Q: Which surface of the gelsolin-like domain-containing protein from a Candidatus Lokiarchaeota archaeon does this nanobody cover?

Target: MSMLEKQFLLFKIEEENEDFVEIEVEDGPIHMLLDKFFIFIIVDPEEKKIWIWHGENASIRKKFIAAQKAPEIRDNYGVDFKITAIDEGSEPSEFKKLVGL

Starting nanobody: EVQLVESGGGLVQPGGSLTLSCAASGSVHNVDTFAWYRQAPGKKRELVAGIIKGGSTDYADSVKGRFTISRDNAKNSVYLQMNSLRAEDTAVYYCAVIVSDYDTSFHWGQGTLVTVSS

This is the structural model for those sequences.
Amino acid sequence: MSMLEKQFLLFKIEEENEDFVEIEVEDGPIHMLLDKFFIFIIVDPEEKKIWIWHGENASIRKKFIAAQKAPEIRDNYGVDFKITAIDEGSEPSEFKKLVGL
Amino acid sequence: EVQLVESGGGLVQPGGSLTLSCAASGSVHNVDTFAWYRQAPGKKRELVAGIIKGGSTDYADSVKGRFTISRDNAKNSVYLQMNSLRAEDTAVYYCAVIVSDYDTSFHWGQGTLVTVSS
């Protein structure tokens, strides 16, 4: 998988700094990088979607950080991107295909 | 558009109690999570308590056992019962919501001042 074929961005929400960090997605399916104790933001530029994935055991504090930070990430792409929050275990088929579930 | 209306702030003596209320209205059908934040003078705004749609709650360590968050889904409202108030609880308290209708969005209230003083 080359850099030109990989268009998705993955961010992990960090509670201590109320911020996010980009996670390198080099090889393998994205779902292997997701962690039940964290919240991740996945940017799909092709479909103009930003997903907020809530790990099953993620804190409410992380939920609010993600909801506040996702629009900031969207500003780098376009106002027409849709931000959708989803929960571990209830992921829609579109998301499952994106992350290899 | 989403509007948040807070009420219940005021002046109270140490050891006293207050109940804060916040109602969400406007273009809002699905409030995922309510929270109360607070900001003391010269400090960053901090999460005090949160409650998700299913009723699970979380609290800052500094308020555990003294504050109770609750919600009324029929009224799109959240409440914060504050007991055993201390001087360090003095702050502007803000209602915050995550709305998950078509898109997921975040909204702040205007804030309500709580002053704990003798």

A: It covers a helical face carrying the target's Ile60, Arg61, Lys63, Phe64, Ala67 and Gln68, and a strand including Lys82 to Ala85. Numbering is sequential along each chain, not an antibody scheme. All structures and outcomes here come from computer prediction rather than measurement.

Q: What does Phe106→His do in the binder's CDR3?

A: Phe106 rests against the target's Phe64, Ala67 and Gln68. With histidine, predicted binding is reduced. The new ring hydrogen-bonds to the Ala67 backbone but leaves Phe64, suggesting that nonpolar contact is worth more here.

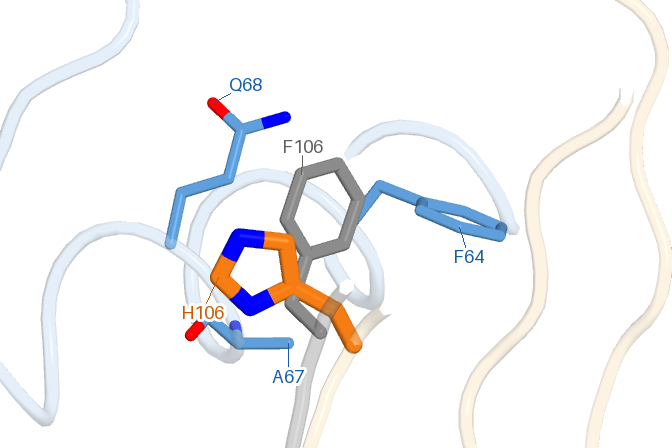
Phe106→His beside target Phe64, Ala67 and Gln68, with the old side chain gray, the new one orange and target residues blue. In every panel, a dashed line is a polar contact in that particular model; some don't hold up in repeat predictions, and the text doesn't count them.

Q: And Gly50→Ala + Ser100→Arg?

A: Gly50 in CDR2 grazes the target's Ile60, while Ser100 in CDR3 has no stable partner. This candidate is a better predicted binder and becomes the current lead. Arg100 forms a salt bridge with the target's Asp87, lies against Ala85 and hydrogen-bonds to its backbone, despite the positive Lys63 nearby. Ala50 only brushes target Ile60 and Phe64. Arginine's contacts could explain the gain, but the two effects are not separated.

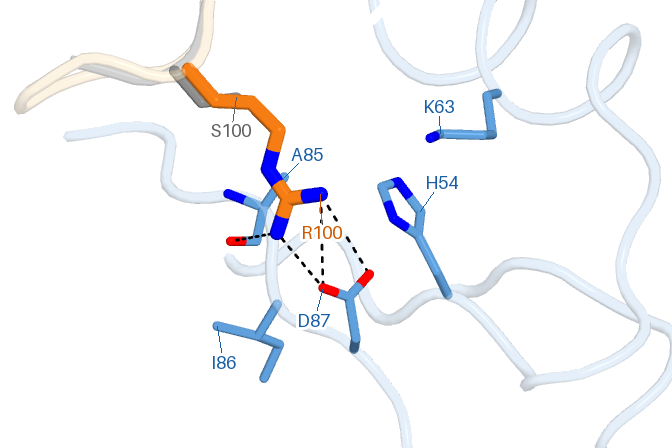
Ser100→Arg with target Lys63, Ala85 and Asp87.

Q: How does Asp32→Gln fare?

A: Asp32 in CDR1 makes a salt bridge with the target's Lys63. Predicted binding is greatly reduced, and the nanobody cannot be placed reliably. Glutamine is neutral and longer, so a compact negative group probably matters here.

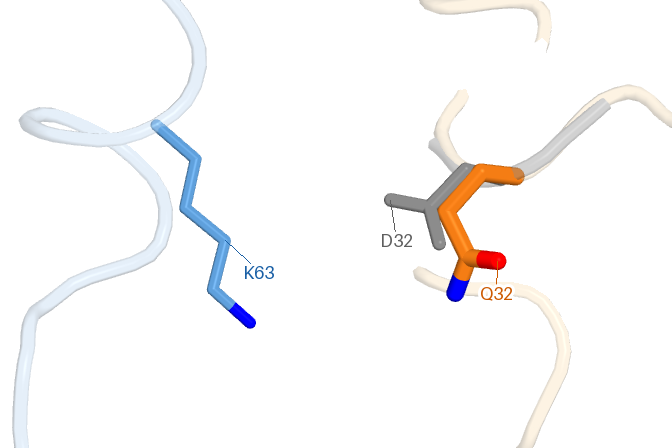
Asp32→Gln beside target Lys63.

Q: What about Phe106→Val?

A: The binder again gives up the ring lying on target Phe64, Ala67 and Gln68. Predicted binding is essentially unchanged, and the current lead keeps phenylalanine. Valine reaches all three partners, and among other small shifts the binder's Trp108 meets Gln68. Apparently a nonpolar side chain suffices without being aromatic.

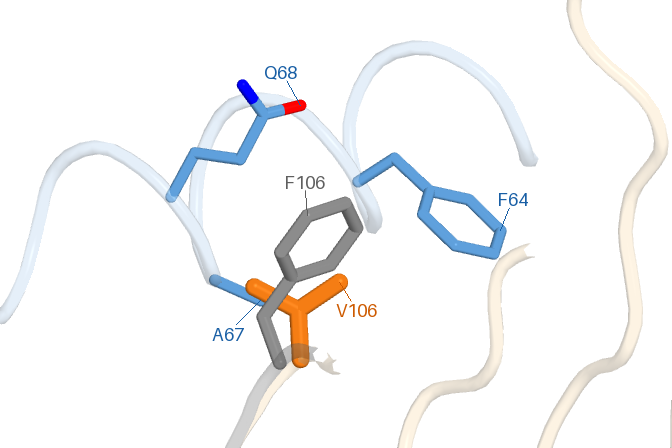
Phe106→Val against target Phe64, Ala67 and Gln68.

Q: What comes of Asp32→Thr + Ile98→Tyr?

A: Asp32 pairs with the target's Lys63, and Ile98 in CDR3 nestles against Lys63, Phe64 and Ala67. The result is a far poorer predicted binder with no dependable binding geometry. Lost charge and crowding by tyrosine are both plausible causes.

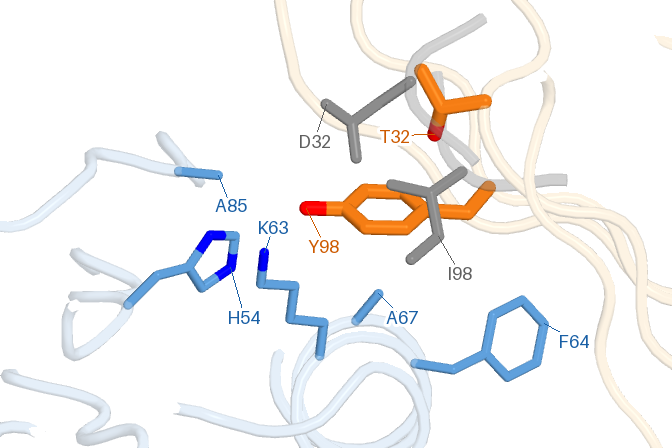
Asp32→Thr + Ile98→Tyr near target Lys63, Phe64 and Ala67.

Q: And Tyr59→Glu + Arg100→Lys?

A: Tyr59 in CDR2 makes no lasting contact, whereas Arg100 holds the target's Ala85 and Asp87. Predicted binding is reduced. Lys100 still touches Ala85 but lacks the hydrogen bond and salt bridge, so positive charge alone may be insufficient. Glu59 finds no partner, though it could share the blame.

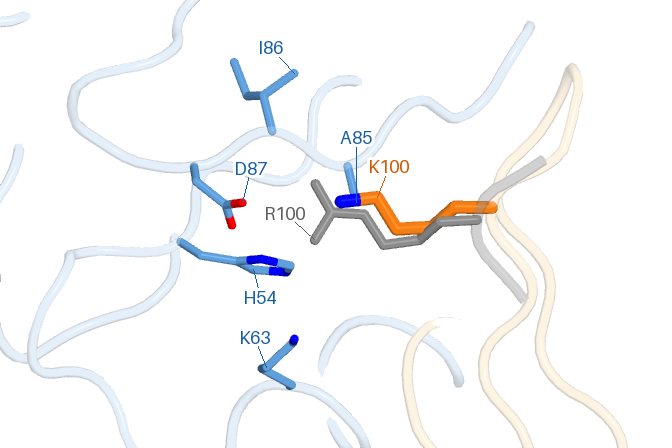
Arg100→Lys with target Lys63, Ala85 and Asp87.

Q: Does Phe34→Met alter anything?

A: Phe34 in CDR1 only skims the target's Phe64. The substitution leaves predicted binding about the same and is not kept. Methionine is equally peripheral, and new contacts elsewhere, from binder Tyr37 to target Gln68 and binder Ala50 to Phe64, bring no evident benefit.

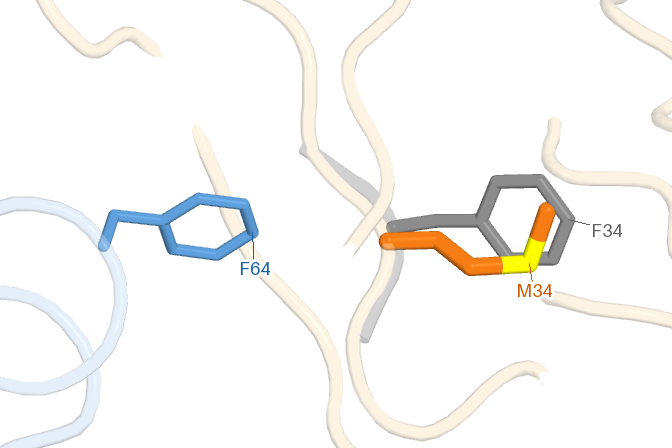
Phe34→Met near target Phe64.

Q: What happens with Arg100→His?

A: Arg100 links CDR3 to the target strand at Ala85 and Asp87. Histidine makes a much poorer predicted binder. Only a faint touch on Ala85 survives, probably because this shorter, mostly neutral side chain cannot replace arginine's reach and charged hydrogen-bonding tip.

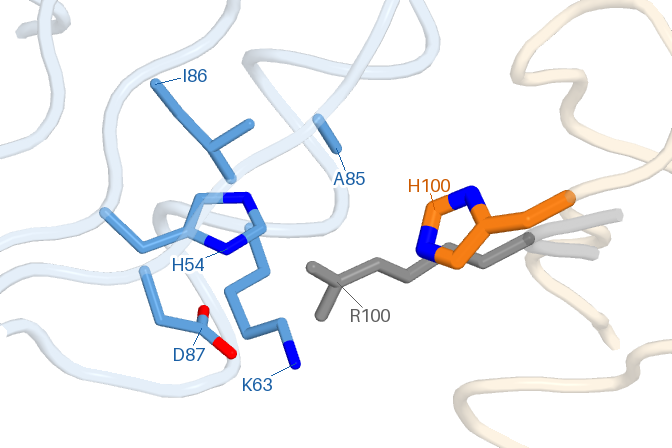
Arg100→His with target Lys63, Ala85 and Asp87.

Q: How about Thr33→Lys + Ile52→Tyr?

A: Thr33 in CDR1 sits on the target's Phe64, and Ile52 in CDR2 on its Ile60. Predicted binding is sharply reduced, and no trustworthy arrangement emerges. Both replacements are larger, so either might crowd the helix.

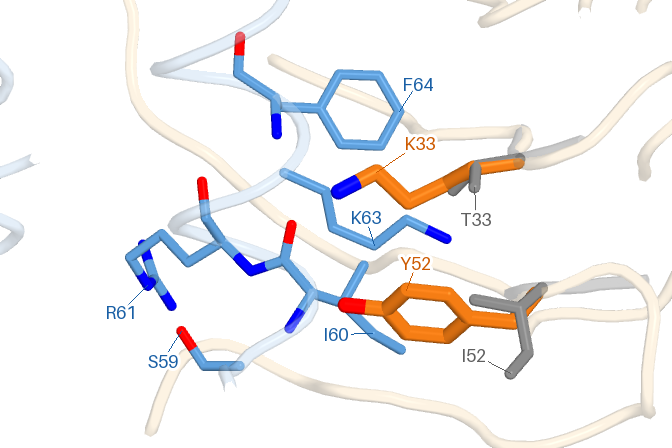
Thr33→Lys + Ile52→Tyr laid onto the earlier design's pose, with target Ile60, Lys63 and Phe64.

Q: What does Ser56→Ala + Ile98→Leu do?

A: Ser56 in CDR2 hardly reaches the target's Ile60, while Ile98 contacts its Lys63, Phe64 and Ala67. This is a far poorer predicted binder. Leu98 retains only Phe64, and Ala56 has no steady partner. Leucine matches isoleucine in size, so branching may matter, although the serine change could contribute.

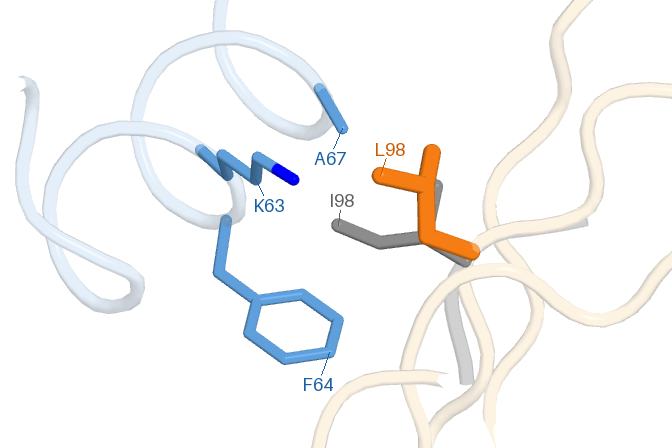
Ile98→Leu beside target Lys63, Phe64 and Ala67.

Q: And Ala50→Val + Asp58→Trp, both in CDR2?

A: In the current lead both residues lightly touch the target's Ile60, and Ala50 also brushes Phe64. Predicted binding is greatly reduced. Both replacements press on Ile60 and tryptophan adds target Arg61, but the binder's Ile98 loses Lys63. Despite some contacts gained elsewhere, the added bulk may disturb how the nanobody sits.

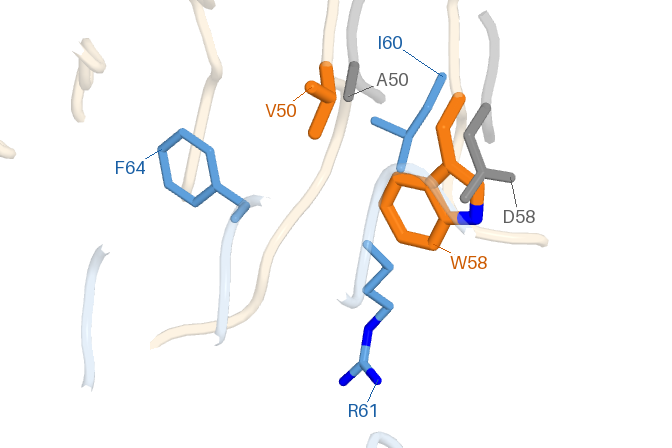
Ala50→Val + Asp58→Trp with target Ile60, Arg61 and Phe64.

Q: How does Ile98→Leu + Thr104→Arg compare?

A: Ile98 lies on the target helix. Thr104 in CDR3 runs along the target's Ile83, Thr84 and Ala85, pairing backbone to backbone with Ile83 and hydrogen-bonding to the Ala85 backbone. The candidate is a much poorer predicted binder, and its placement is uncertain. Both patches may be disrupted, but Leu98 also appears in an earlier large loss, so arginine's share is unknown.

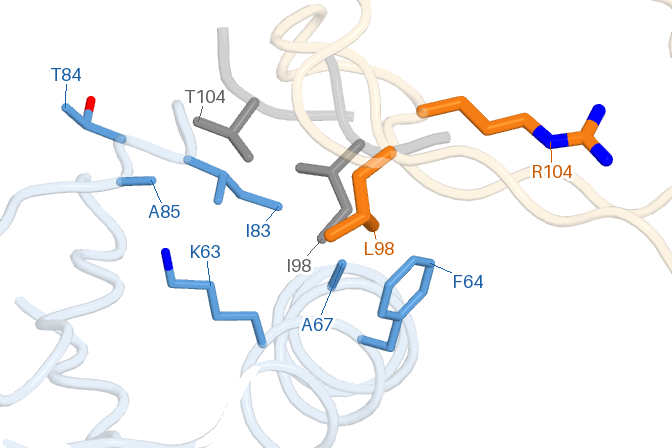
Ile98→Leu + Thr104→Arg with target Phe64, Ala67, Ile83 and Ala85.

Q: What about Ile52→Thr + Ser105→Thr?

A: Ile52 leans on the target's Ile60, and Ser105 in CDR3 has no consistent contact. Predicted binding is improved, and both substitutions enter the current lead. Thr52 still meets Ile60 and Thr105 remains unengaged, so the contacts do not explain the gain.

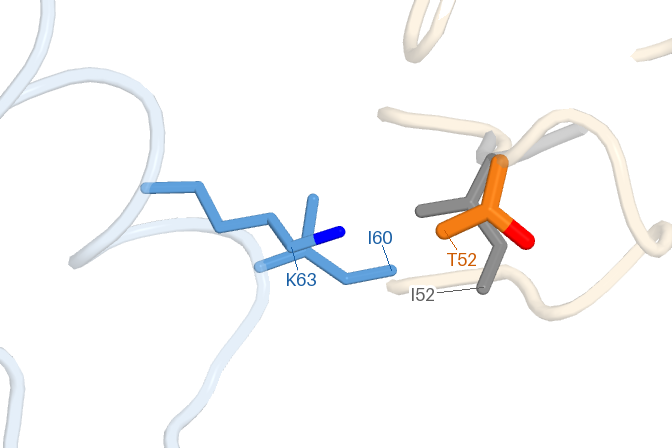
Ile52→Thr beside target Ile60 and Lys63.

Q: What follows from Asp58→Glu?

A: Asp58 is just within reach of the target's Ile60 and Arg61. Glutamate gives a better predicted binder, which becomes the current lead. It rests on Ile60 and hydrogen-bonds to the backbone of both residues. One extra methylene probably brings the carboxylate into range, outweighing repulsion from the target's nearby Glu15.

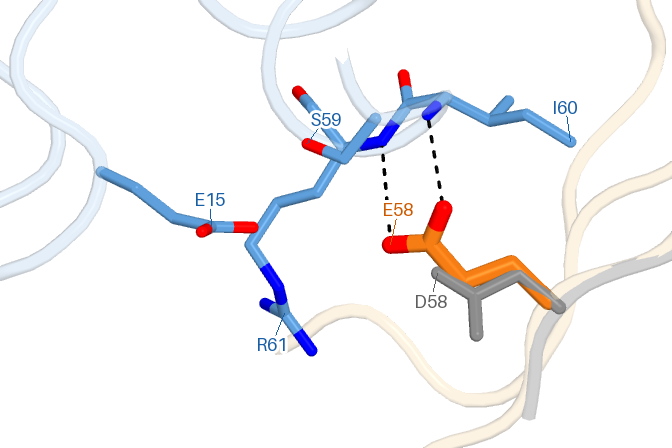
Asp58→Glu with target Glu15, Ile60 and Arg61.

Q: And Thr52→Tyr?

A: Thr52 sits against the target's Ile60. Predicted binding is strongly reduced. Tyrosine makes only glancing contact with target Ile60 and Lys63, suggesting that its ring cannot fit where threonine and isoleucine do.

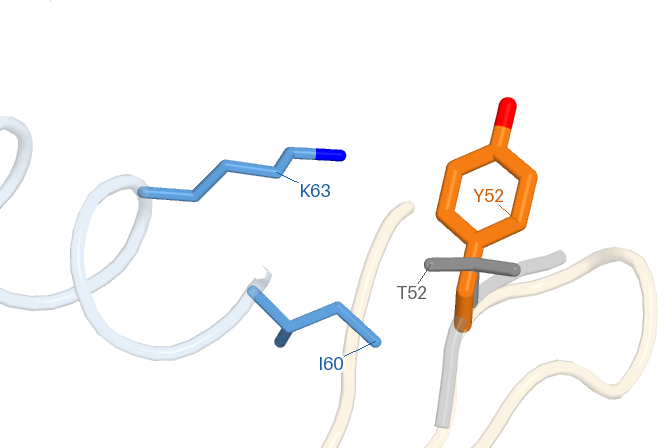
Thr52→Tyr beside target Ile60 and Lys63.

Q: What does Asp103→Tyr do in CDR3?

A: Asp103 grazes the target's Lys82 and Ile83. Predicted binding holds roughly level, so aspartate stays. Tyr103 settles on Lys82 as the binder's Tyr102 lets go of it, which looks like an even trade.

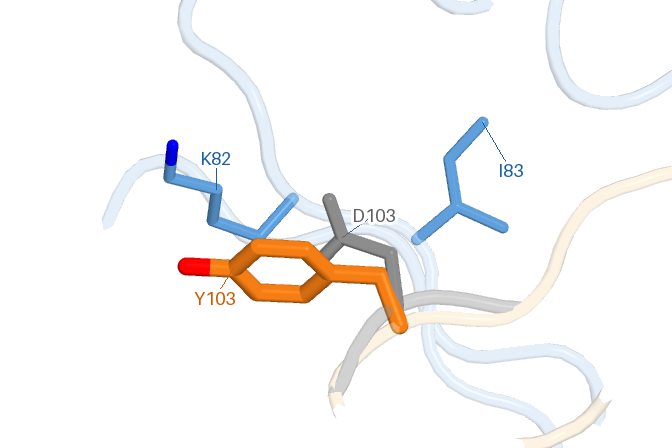
Asp103→Tyr near target Lys82 and Ile83.

Q: And the combination Glu58→Ile + Asp103→Tyr?

A: Glu58 hydrogen-bonds to the target backbone at Ile60 and Arg61, while Asp103 skims the strand. This candidate is a far poorer predicted binder. Ile58 touches both helix residues without those bonds, binder Tyr37 and Ala50 lose packing on the helix, and Tyr103 again takes over target Lys82. Since Asp103→Tyr alone is neutral, losing the glutamate is the likely cause.

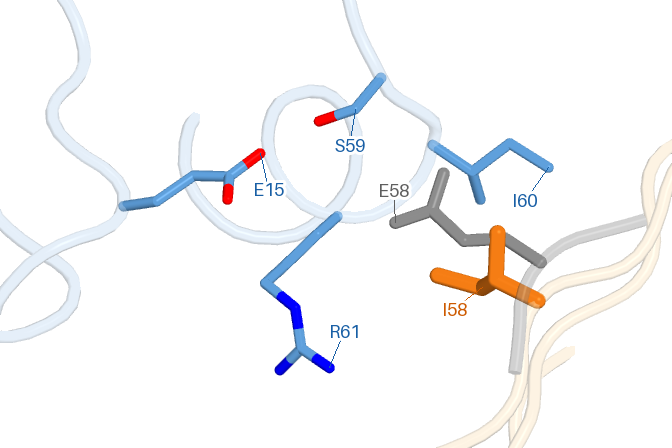
Glu58→Ile with target Glu15, Ile60 and Arg61.

Q: How does Thr33→Pro fare?

A: Thr33 contacts the target's Phe64. With proline, predicted binding is about unchanged, and threonine is retained. Pro33 touches target Ile60 as well as Phe64, while the binder's Asp32 loses its salt bridge to Lys63 and Arg100 no longer sits near that like charge. These effects may cancel, so the bridge seems dispensable in some settings.

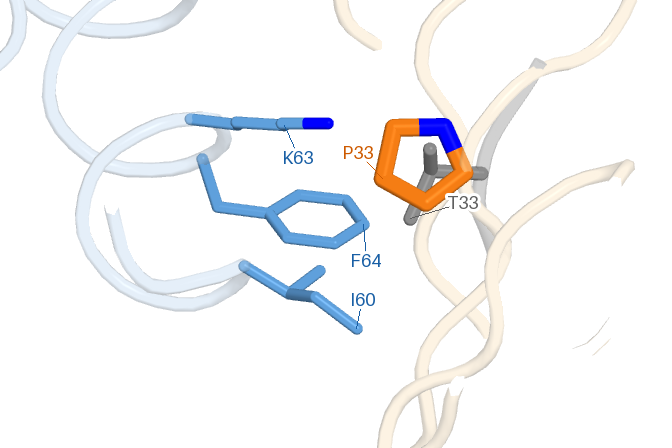
Thr33→Pro beside target Ile60, Lys63 and Phe64.

Q: Which design comes out best overall?

A: It carries Gly50→Ala + Ile52→Thr + Asp58→Glu + Ser100→Arg + Ser105→Thr. It is a far better predicted binder than the start, with a confidently modelled interface.

Its sequence: EVQLVESGGGLVQPGGSLTLSCAASGSVHNVDTFAWYRQAPGKKRELVAAITKGGSTEYADSVKGRFTISRDNAKNSVYLQMNSLRAEDTAVYYCAVIVRDYDTTFHWGQGTLVTVSS

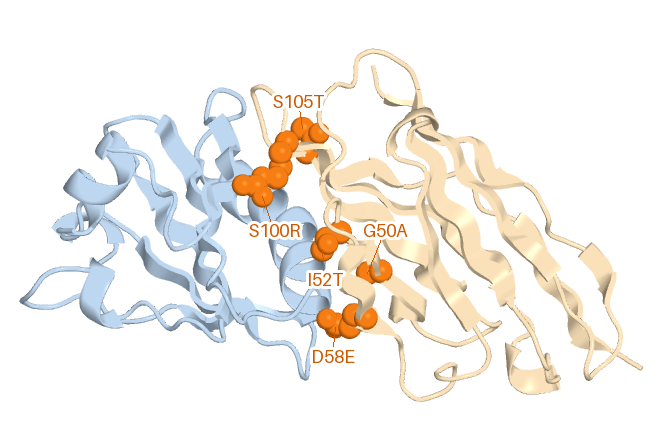
The whole final complex, with the target pale blue, the binder pale orange and side chains that differ from the start as orange spheres.

Q: So what does this target want from a binder?

A: The predictions favor a close, largely nonpolar fit around the target's Phe64, supplied by binder Thr33, Ala35, Tyr37, Ile98 and Phe106. Proline is tolerated at 33 and valine at 106. Near the target's Ile60 and Arg61, they favor compact residues at binder positions 50 and 52, and a glutamate at 58 that reaches the backbone, with framework Leu47 resting on Arg61.

Polar contacts complete the modelled site: binder Asp32 faces target Lys63, binder Arg100 engages Ala85 and Asp87, and binder Thr104 pairs with the target strand.

The predictions argue against neutralizing binder position 32, replacing Arg100, or putting histidine at 106, tyrosine at 52 or a hydrophobic residue at 58. Replacing Ile98 also looks risky, although that evidence comes only from paired substitutions.